Side-chain chemistry of a minibinder against an Arthrobacter globin

The binding site on this Arthrobacter globin poses a problem of mixed chemistry. Its helices present aromatic and aliphatic side chains, some bearing polar groups that are costly to bury unpaired, while the adjoining loops are rich in arginine. The binder has 67 residues and three helices. All structures and binding outcomes described here are computed, and none has been measured.

Target sequence: MDPAGTAADGAEVTTEADYSDTFYGQVGGHETFKKIIHVFYQGIAADPVLRAMYAEEDLGPAEHRMLMFIEQYWGGPRTYLEERGHPRLRMRHVPFAITPEARDRWLAAMRAGLDAVEISPLHEATLWDYLERAAASLVNAPSDPSQTLR

Starting binder sequence: QSLLERLRELMREDQLDQAASIMMFFFDFGAAADGDEEGGEEEEEEDRELERLMEEFFDRYAERAQQ

The two are predicted to dock like this:
Amino acid sequence: MDPAGTAADGAEVTTEADYSDTFYGQVGGHETFKKIIHVFYQGIAADPVLRAMYAEEDLGPAEHRMLMFIEQYWGGPRTYLEERGHPRLRMRHVPFAITPEARDRWLAAMRAGLDAVEISPLHEATLWDYLERAAASLVNAPSDPSQTLR
Amino acid sequence: QSLLERLRELMREDQLDQAASIMMFFFDFGAAADGDEEGGEEEEEEDRELERLMEEFFDRYAERAQQ
Repeated sequence: MDPAGTAADGAEVTTEADYSDTFYGQVGGHETFKKIIHVFYQGIAADPVLRAMYAEEDLGPAEHRMLMFIEQYWGGPRTYLEERGHPRLRMRHVPFAITPEARDRWLAAMRAGLDAVEISPLHEATLWDYLERAAASLVNAPSDPSQTLR
Repeated sequence: QSLLERLRELMREDQLDQAASIMMFFFDFGAAADGDEEGGEEEEEEDRELERLMEEFFDRYAERAQQ
């Protein structure tokens, strides 16, 4: 048997990797997170304030990176190793902080993603709590006092 | 304190949840666009350190998630 969790031609997936004990598996795994993140980036593309924060002309690579991160964070597979190498991350492209308006718009896009899937209220609250705290931490991150993103 | 310095400190203190918040935004915003130019020597070193921290984060986070 291959060590990868390969599903063939629509047959019932044998559980080559068992995620049932993880948050990732409990909320529906890859398909749930894929939908959340896809809708999230649709919202980013449609919002001029958010869109301006991304250097890429095509948000597909960002969508792929974010999906890999969020799946692994919640207990899913280590997909970046399977793709041979990892994302090439650049410090110079990440804002030191974001404005409260950008945070709110980012969270609104993420809310639309969460609303696009059906997960339990407890699971939804757990995801939202993390996402809200993460966005707040970037607004509140200690950075150069001359930053105007406060 | 730069975001890289903050991430480094959080990793050293084993504050992986807070480190994860910062890491998520590196995945969201931080990869090169098509045709991206390499920065100067210091910026390239910072990018390599970020990649090392990314790998360390996922290794340590995976170990914690299995508890």

Initially, binder helix 2 lies against target F69, W106 and L138, helix 3 runs past target Y80 and L89, and helix 1 meets target M91 and F96. Each mutant is built on the best design so far and compared with it.

(1) Q1H with F58Y is predicted to hurt binding. At the binder's N-terminus, histidine gains contact with target M91 and F96. In helix 3, the new tyrosine trades target F69 for L81, and nearby binder D59 loses its salt bridge to target R78. These losses may outweigh the gains, although neither mutation is isolated. The starting design is retained.

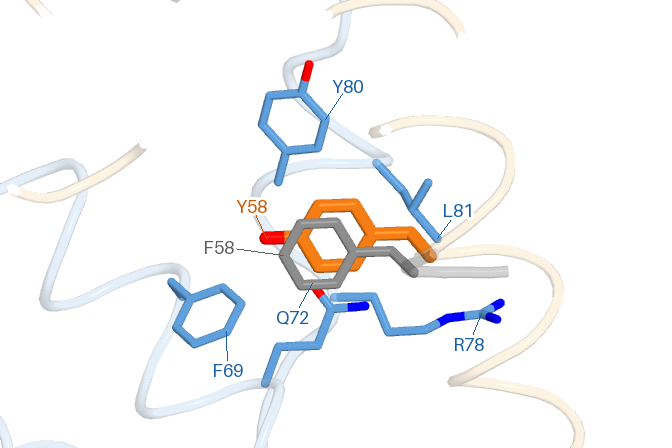
F58Y among target F69, Q72, Y80 and L81, with the old side chain gray, the new one orange and target residues blue. In every panel, a dashed line is a polar contact in that particular model; the text follows the consensus of the predictions, so the two can differ.

(2) Consider Y61F, which neither raises nor lowers the predicted affinity appreciably. Removing this helix 3 hydroxyl eliminates a hydrogen bond to the backbone of target Y73, while the ring still rests against that residue. The bond seems to contribute little, perhaps because water is an equally good partner. The mutation is not kept.

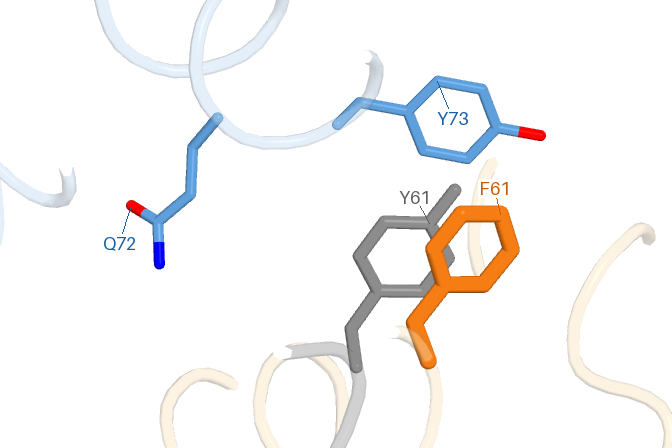
Y61F beside target Q72 and Y73.

(3) F27M, D47S and M54Y together favor modelled complex formation. In helix 2, binder residue 27 keeps target R65 and F69 but exchanges L89 for Y80. In helix 3, serine 47 gives up salt bridges to target R90 and R92 and hydrogen bonds to the backbone of L89 instead of M91. Binder Y54 leaves target L89 for F69, Y80 and L81 and hydrogen bonds to Q72, plausibly suiting an aromatic patch with a polar edge. All three mutations are carried forward, their separate shares unresolved here.

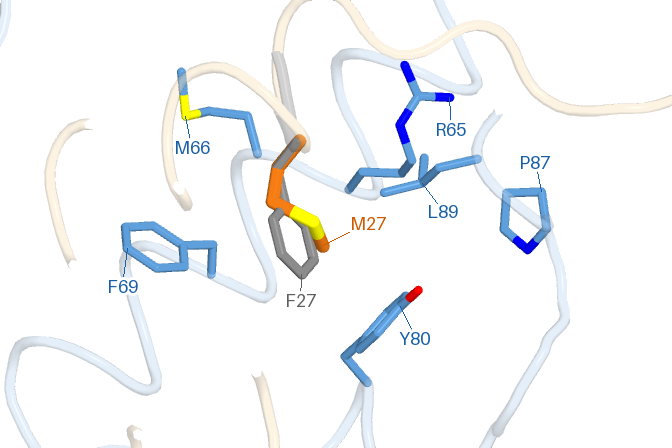
F27M with target R65, F69, Y80 and L89.

(4) The A62E mutant shows improved predicted binding. Alanine at this helix 3 position has no lasting contact, whereas glutamate reaches far enough to form a hydrogen bond with target Q72 and a salt bridge with R78. These added polar interactions probably explain the gain, and A62E is kept.

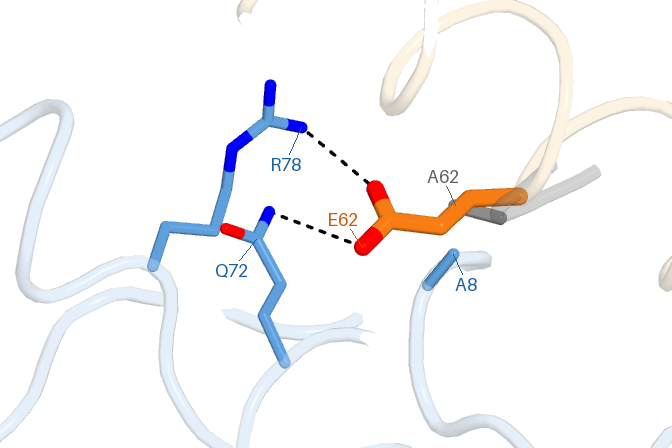
A62E with target Q72 and R78.

(5) F25M with A31Y appears binding-neutral in the prediction. Methionine in helix 2 keeps target L138 but moves from W106, A134 and A135 to V94 and I98. In the following binder loop, tyrosine retains target E56 while losing H93 and a backbone hydrogen bond with R90. New contacts, including a hydrogen bond from binder S21 to target S137, may offset the losses. Neither mutation is adopted.

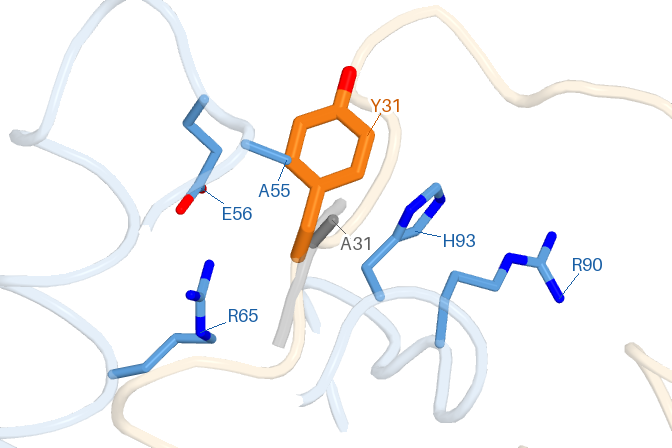
A31Y near target E56, R90 and H93.

(6) With A31P, the computed affinity is lowered. Proline preserves alanine's contacts with target E56, H93 and R90, so its immediate partners do not explain the result. Binder E43 and E44 do lose their interactions with target R90, possibly because proline constrains the loop leading to them. Alanine stays.

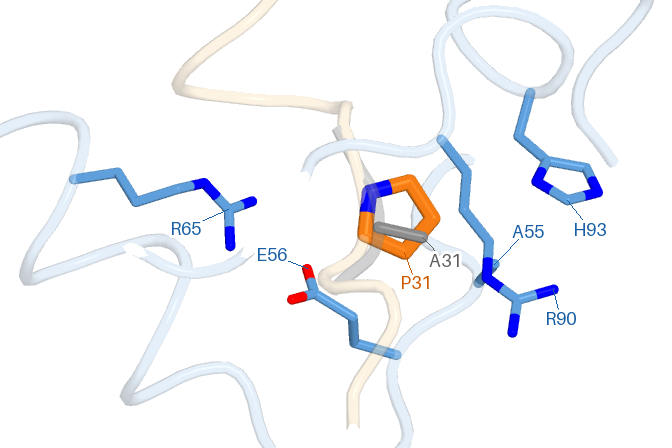
A31P near target E56, R90 and H93.

(7) L50V, Y54F and F58Y, all in helix 3, are predicted to disfavor complex formation strongly. The shorter valine keeps target M91 but no longer reaches L89. Binder residue 54 retains its ring contacts but loses the hydrogen bond to target Q72. Binder Y58 exchanges target Y73 for L81 and hydrogen bonds to the backbone of F69. Reduced packing and relocated hydroxyls could both contribute, and all three mutations are discarded.

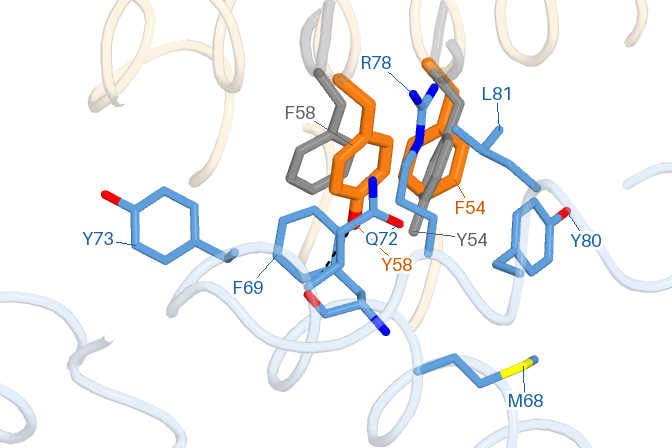
F58Y and Y54F among target F69, Q72, Y73, Y80 and L81.

(8) The mutant combining D17E and F26I shows improved computed binding. Both lie in helix 2. Glutamate grazes target R133 where aspartate had no persistent partner, and isoleucine keeps target M91 but loses V94. The binder also shifts, allowing the backbones of its F29 and G30 to hydrogen bond with target R92. This repositioning may matter more than either side chain's own contacts. Both mutations are carried forward.

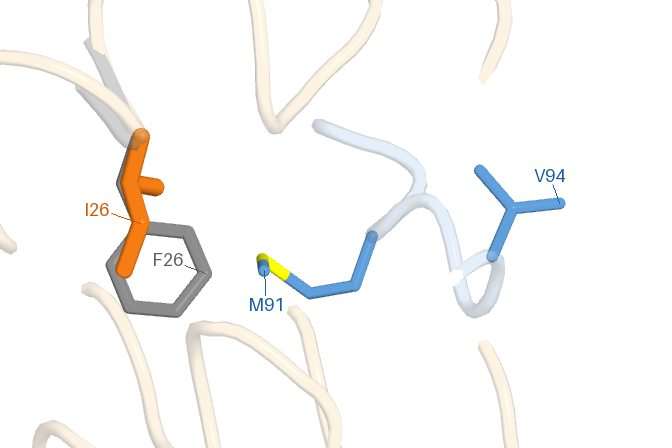
F26I beside target M91 and V94.

(9) A33V is expected to hurt binding. This loop alanine contacts target P61 and P87 and hydrogen bonds through its backbone to E56. Valine instead lies along target R88, L89 and R90, with a backbone bond to R88, while binder F25 loses target W106 and A134. The branched side chain may redirect the loop and disturb helix 2. It is not kept.

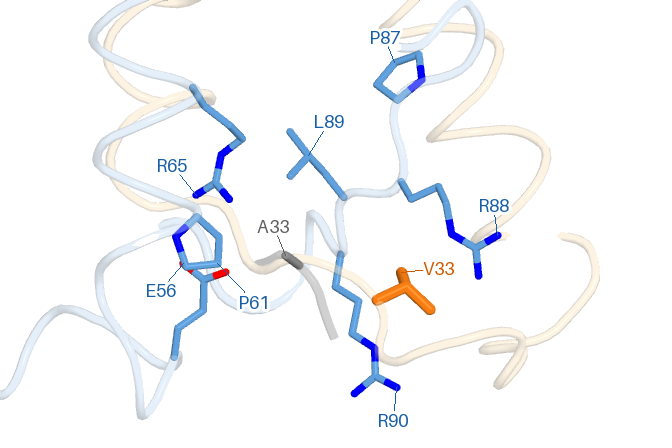
A33V with target E56, P61, P87, R88, L89 and R90.

(10) Consider A32S with E46D, a pair that lowers the predicted affinity. The loop serine reproduces alanine's contacts with target E56 and R90. In helix 3, the shorter aspartate still meets target M91 but loses the hydrogen bond to H93. Binder D34 also loses its salt bridge to target R90. Either loss could contribute, and the pair is set aside.

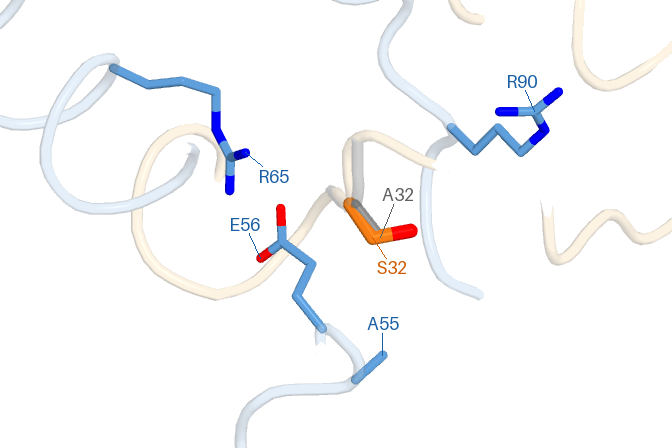
A32S beside target E56 and R90.

(11) D28N with E46M strongly disfavors modelled complex formation. In helix 2, binder D28 hydrogen bonds to target Y41, Y54 and W106. Asparagine keeps the tyrosines but loses W106, along with a backbone bond to target R65. A carboxylate plausibly suits this cluster of donors better than an amide does. However, methionine 46 also forfeits the hydrogen bond to target H93, so D28N cannot take sole blame. Neither is retained.

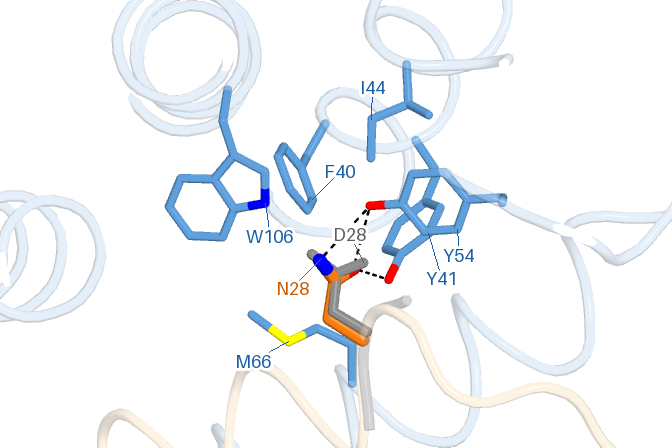
D28N among target Y41, Y54, M66 and W106.

(12) The mutant carrying A31P and E51H shows reduced predicted binding. Histidine gives a previously unengaged helix 3 position contacts with target Y80, H86 and L89, including a hydrogen bond to Y80. Proline touches target E56 and R65 but loses L89 and the backbone hydrogen bond to R65, and binder F29 and G30 release target R92. As in mutant 6, the loop seems to accommodate proline poorly. Both mutations are dropped, leaving the effect of E51H alone unknown.

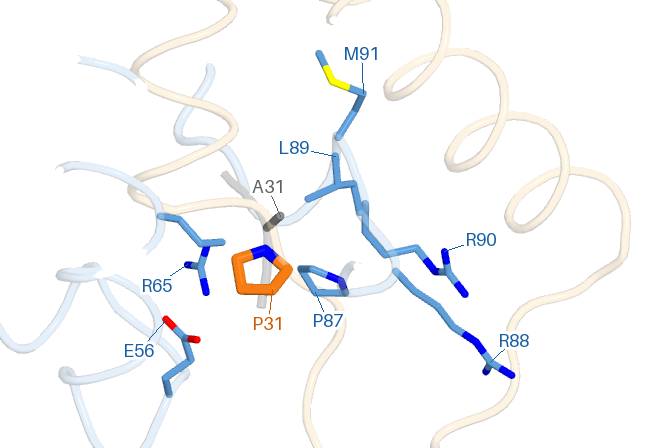
A31P with target E56, R65 and L89.

(13) S21A seems neutral for computed binding. Either side chain at this helix 2 position rests against target A134, suggesting that the hydroxyl is dispensable. Binder S47 loses its hydrogen bond to the target L89 backbone without evident cost. The best design so far keeps S21.

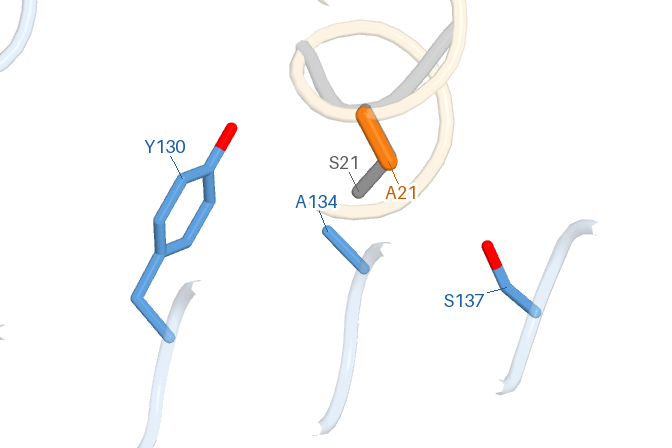
S21A near target Y130, A134 and S137.

(14) With S47D, which restores the starting residue, the predicted affinity is lowered. Aspartate keeps the hydrogen bond to the target L89 backbone and adds a salt bridge to R88. Meanwhile, binder F25 moves from target W106, A134 and A135 toward V94 and P95. The new charge pair may thus come at the expense of packing elsewhere. Serine stays, and may account for part of the gain in mutant 3.

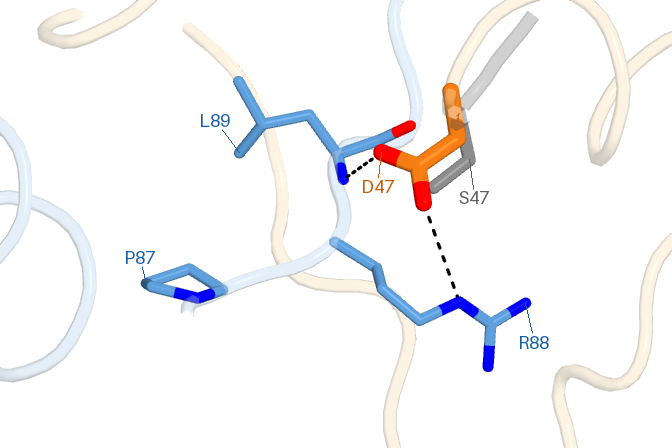
S47D beside target P87, R88 and L89.

(15) E17Q leaves modelled complex formation essentially unaffected. The glutamate's glancing contact with target R133 gives way to a hydrogen bond from glutamine to target Y73. A negative charge therefore seems unnecessary at this point in helix 2. The mutation is not adopted.

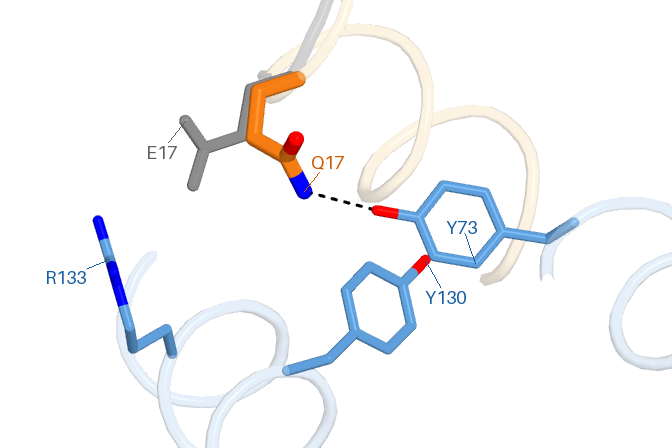
E17Q with target Y73, Y130 and R133.

(16) The mutant combining E55K and E62L shows reduced predicted binding. In helix 3, lysine maintains contact with target L81 despite the reversed charge. Leucine cannot form glutamate's hydrogen bond to target Q72 or its salt bridge to R78, and only brushes them. This agrees with mutant 4, although E55K and lost backbone bonds to target R65 and R92 may also matter. Both glutamates remain.

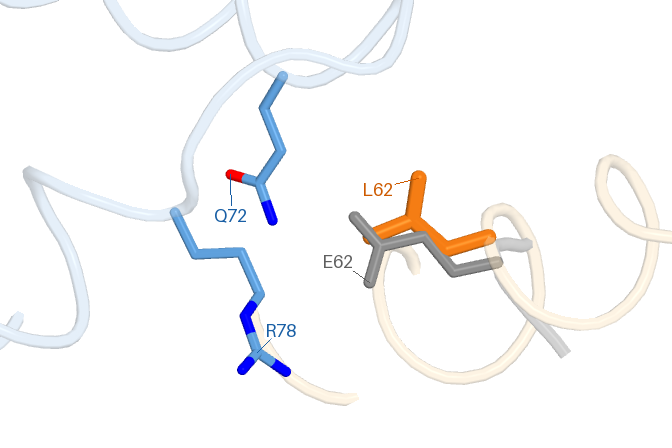
E62L with target Q72 and R78.

(17) S2A, E55D and F58E together are predicted to hurt binding severely. Near the binder's N-terminus, alanine meets target F96 where serine skimmed H93. In helix 3, aspartate nearly loses target L81, and glutamate 58 hydrogen bonds to target Q72 but abandons F69 and Y73. The binder shifts, losing backbone bonds to target R65 and R92. Replacing a ring with a charge in an aromatic patch is a likely cause, though not an isolated one. None of the mutations is kept.

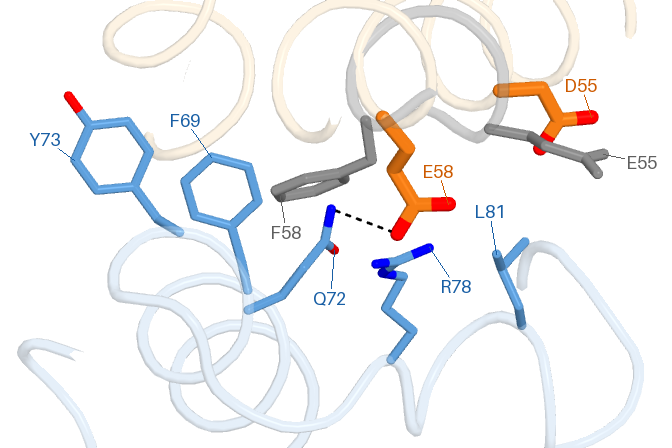
F58E and E55D among target F69, Q72, Y73 and L81.

The best design overall is mutant 8, which carries D17E, F26I, F27M, D47S, M54Y and A62E. It is predicted to bind far better than the starting design, and its interface is modelled with confidence.

Final binder sequence: QSLLERLRELMREDQLEQAASIMMFIMDFGAAADGDEEGGEEEEEESRELERLYEEFFDRYEERAQQ

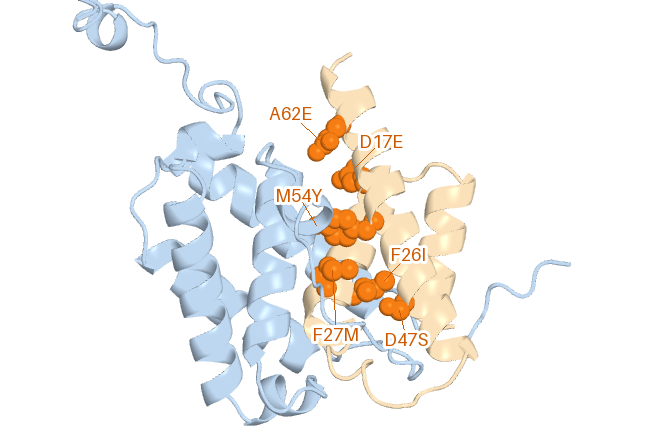
The final complex, with the target pale blue, the binder pale orange and side chains that differ from the start as orange spheres.

For this target, the predictions favor a hydrophobic helix 2 with a well-placed carboxylate. Binder M24, F25 and F29 cover the surface around target M66, W106 and L138, while binder D28 accepts hydrogen bonds from target Y41, Y54 and W106. Binder I26 and M27 belong to favorable combinations, and positions 17 and 21 tolerate conservative changes. Along helix 3, the predictions favor binder Y54 and F58 against the aromatic patch around target F69, glutamate at 62 facing target Q72 and R78, and serine over aspartate at 47. Binder position 61 accepts tyrosine or phenylalanine.

In the binder loop, the predictions favor alanine over proline at 31 and over valine at 33, probably because the backbone itself engages the target there. They also argue against neutralizing binder D28, replacing E46 with aspartate or methionine, and placing a hydroxyl or negative charge at 58, although that evidence comes only from combined mutations. Added polar contacts appear most useful when they leave the existing packing and backbone hydrogen bonds intact.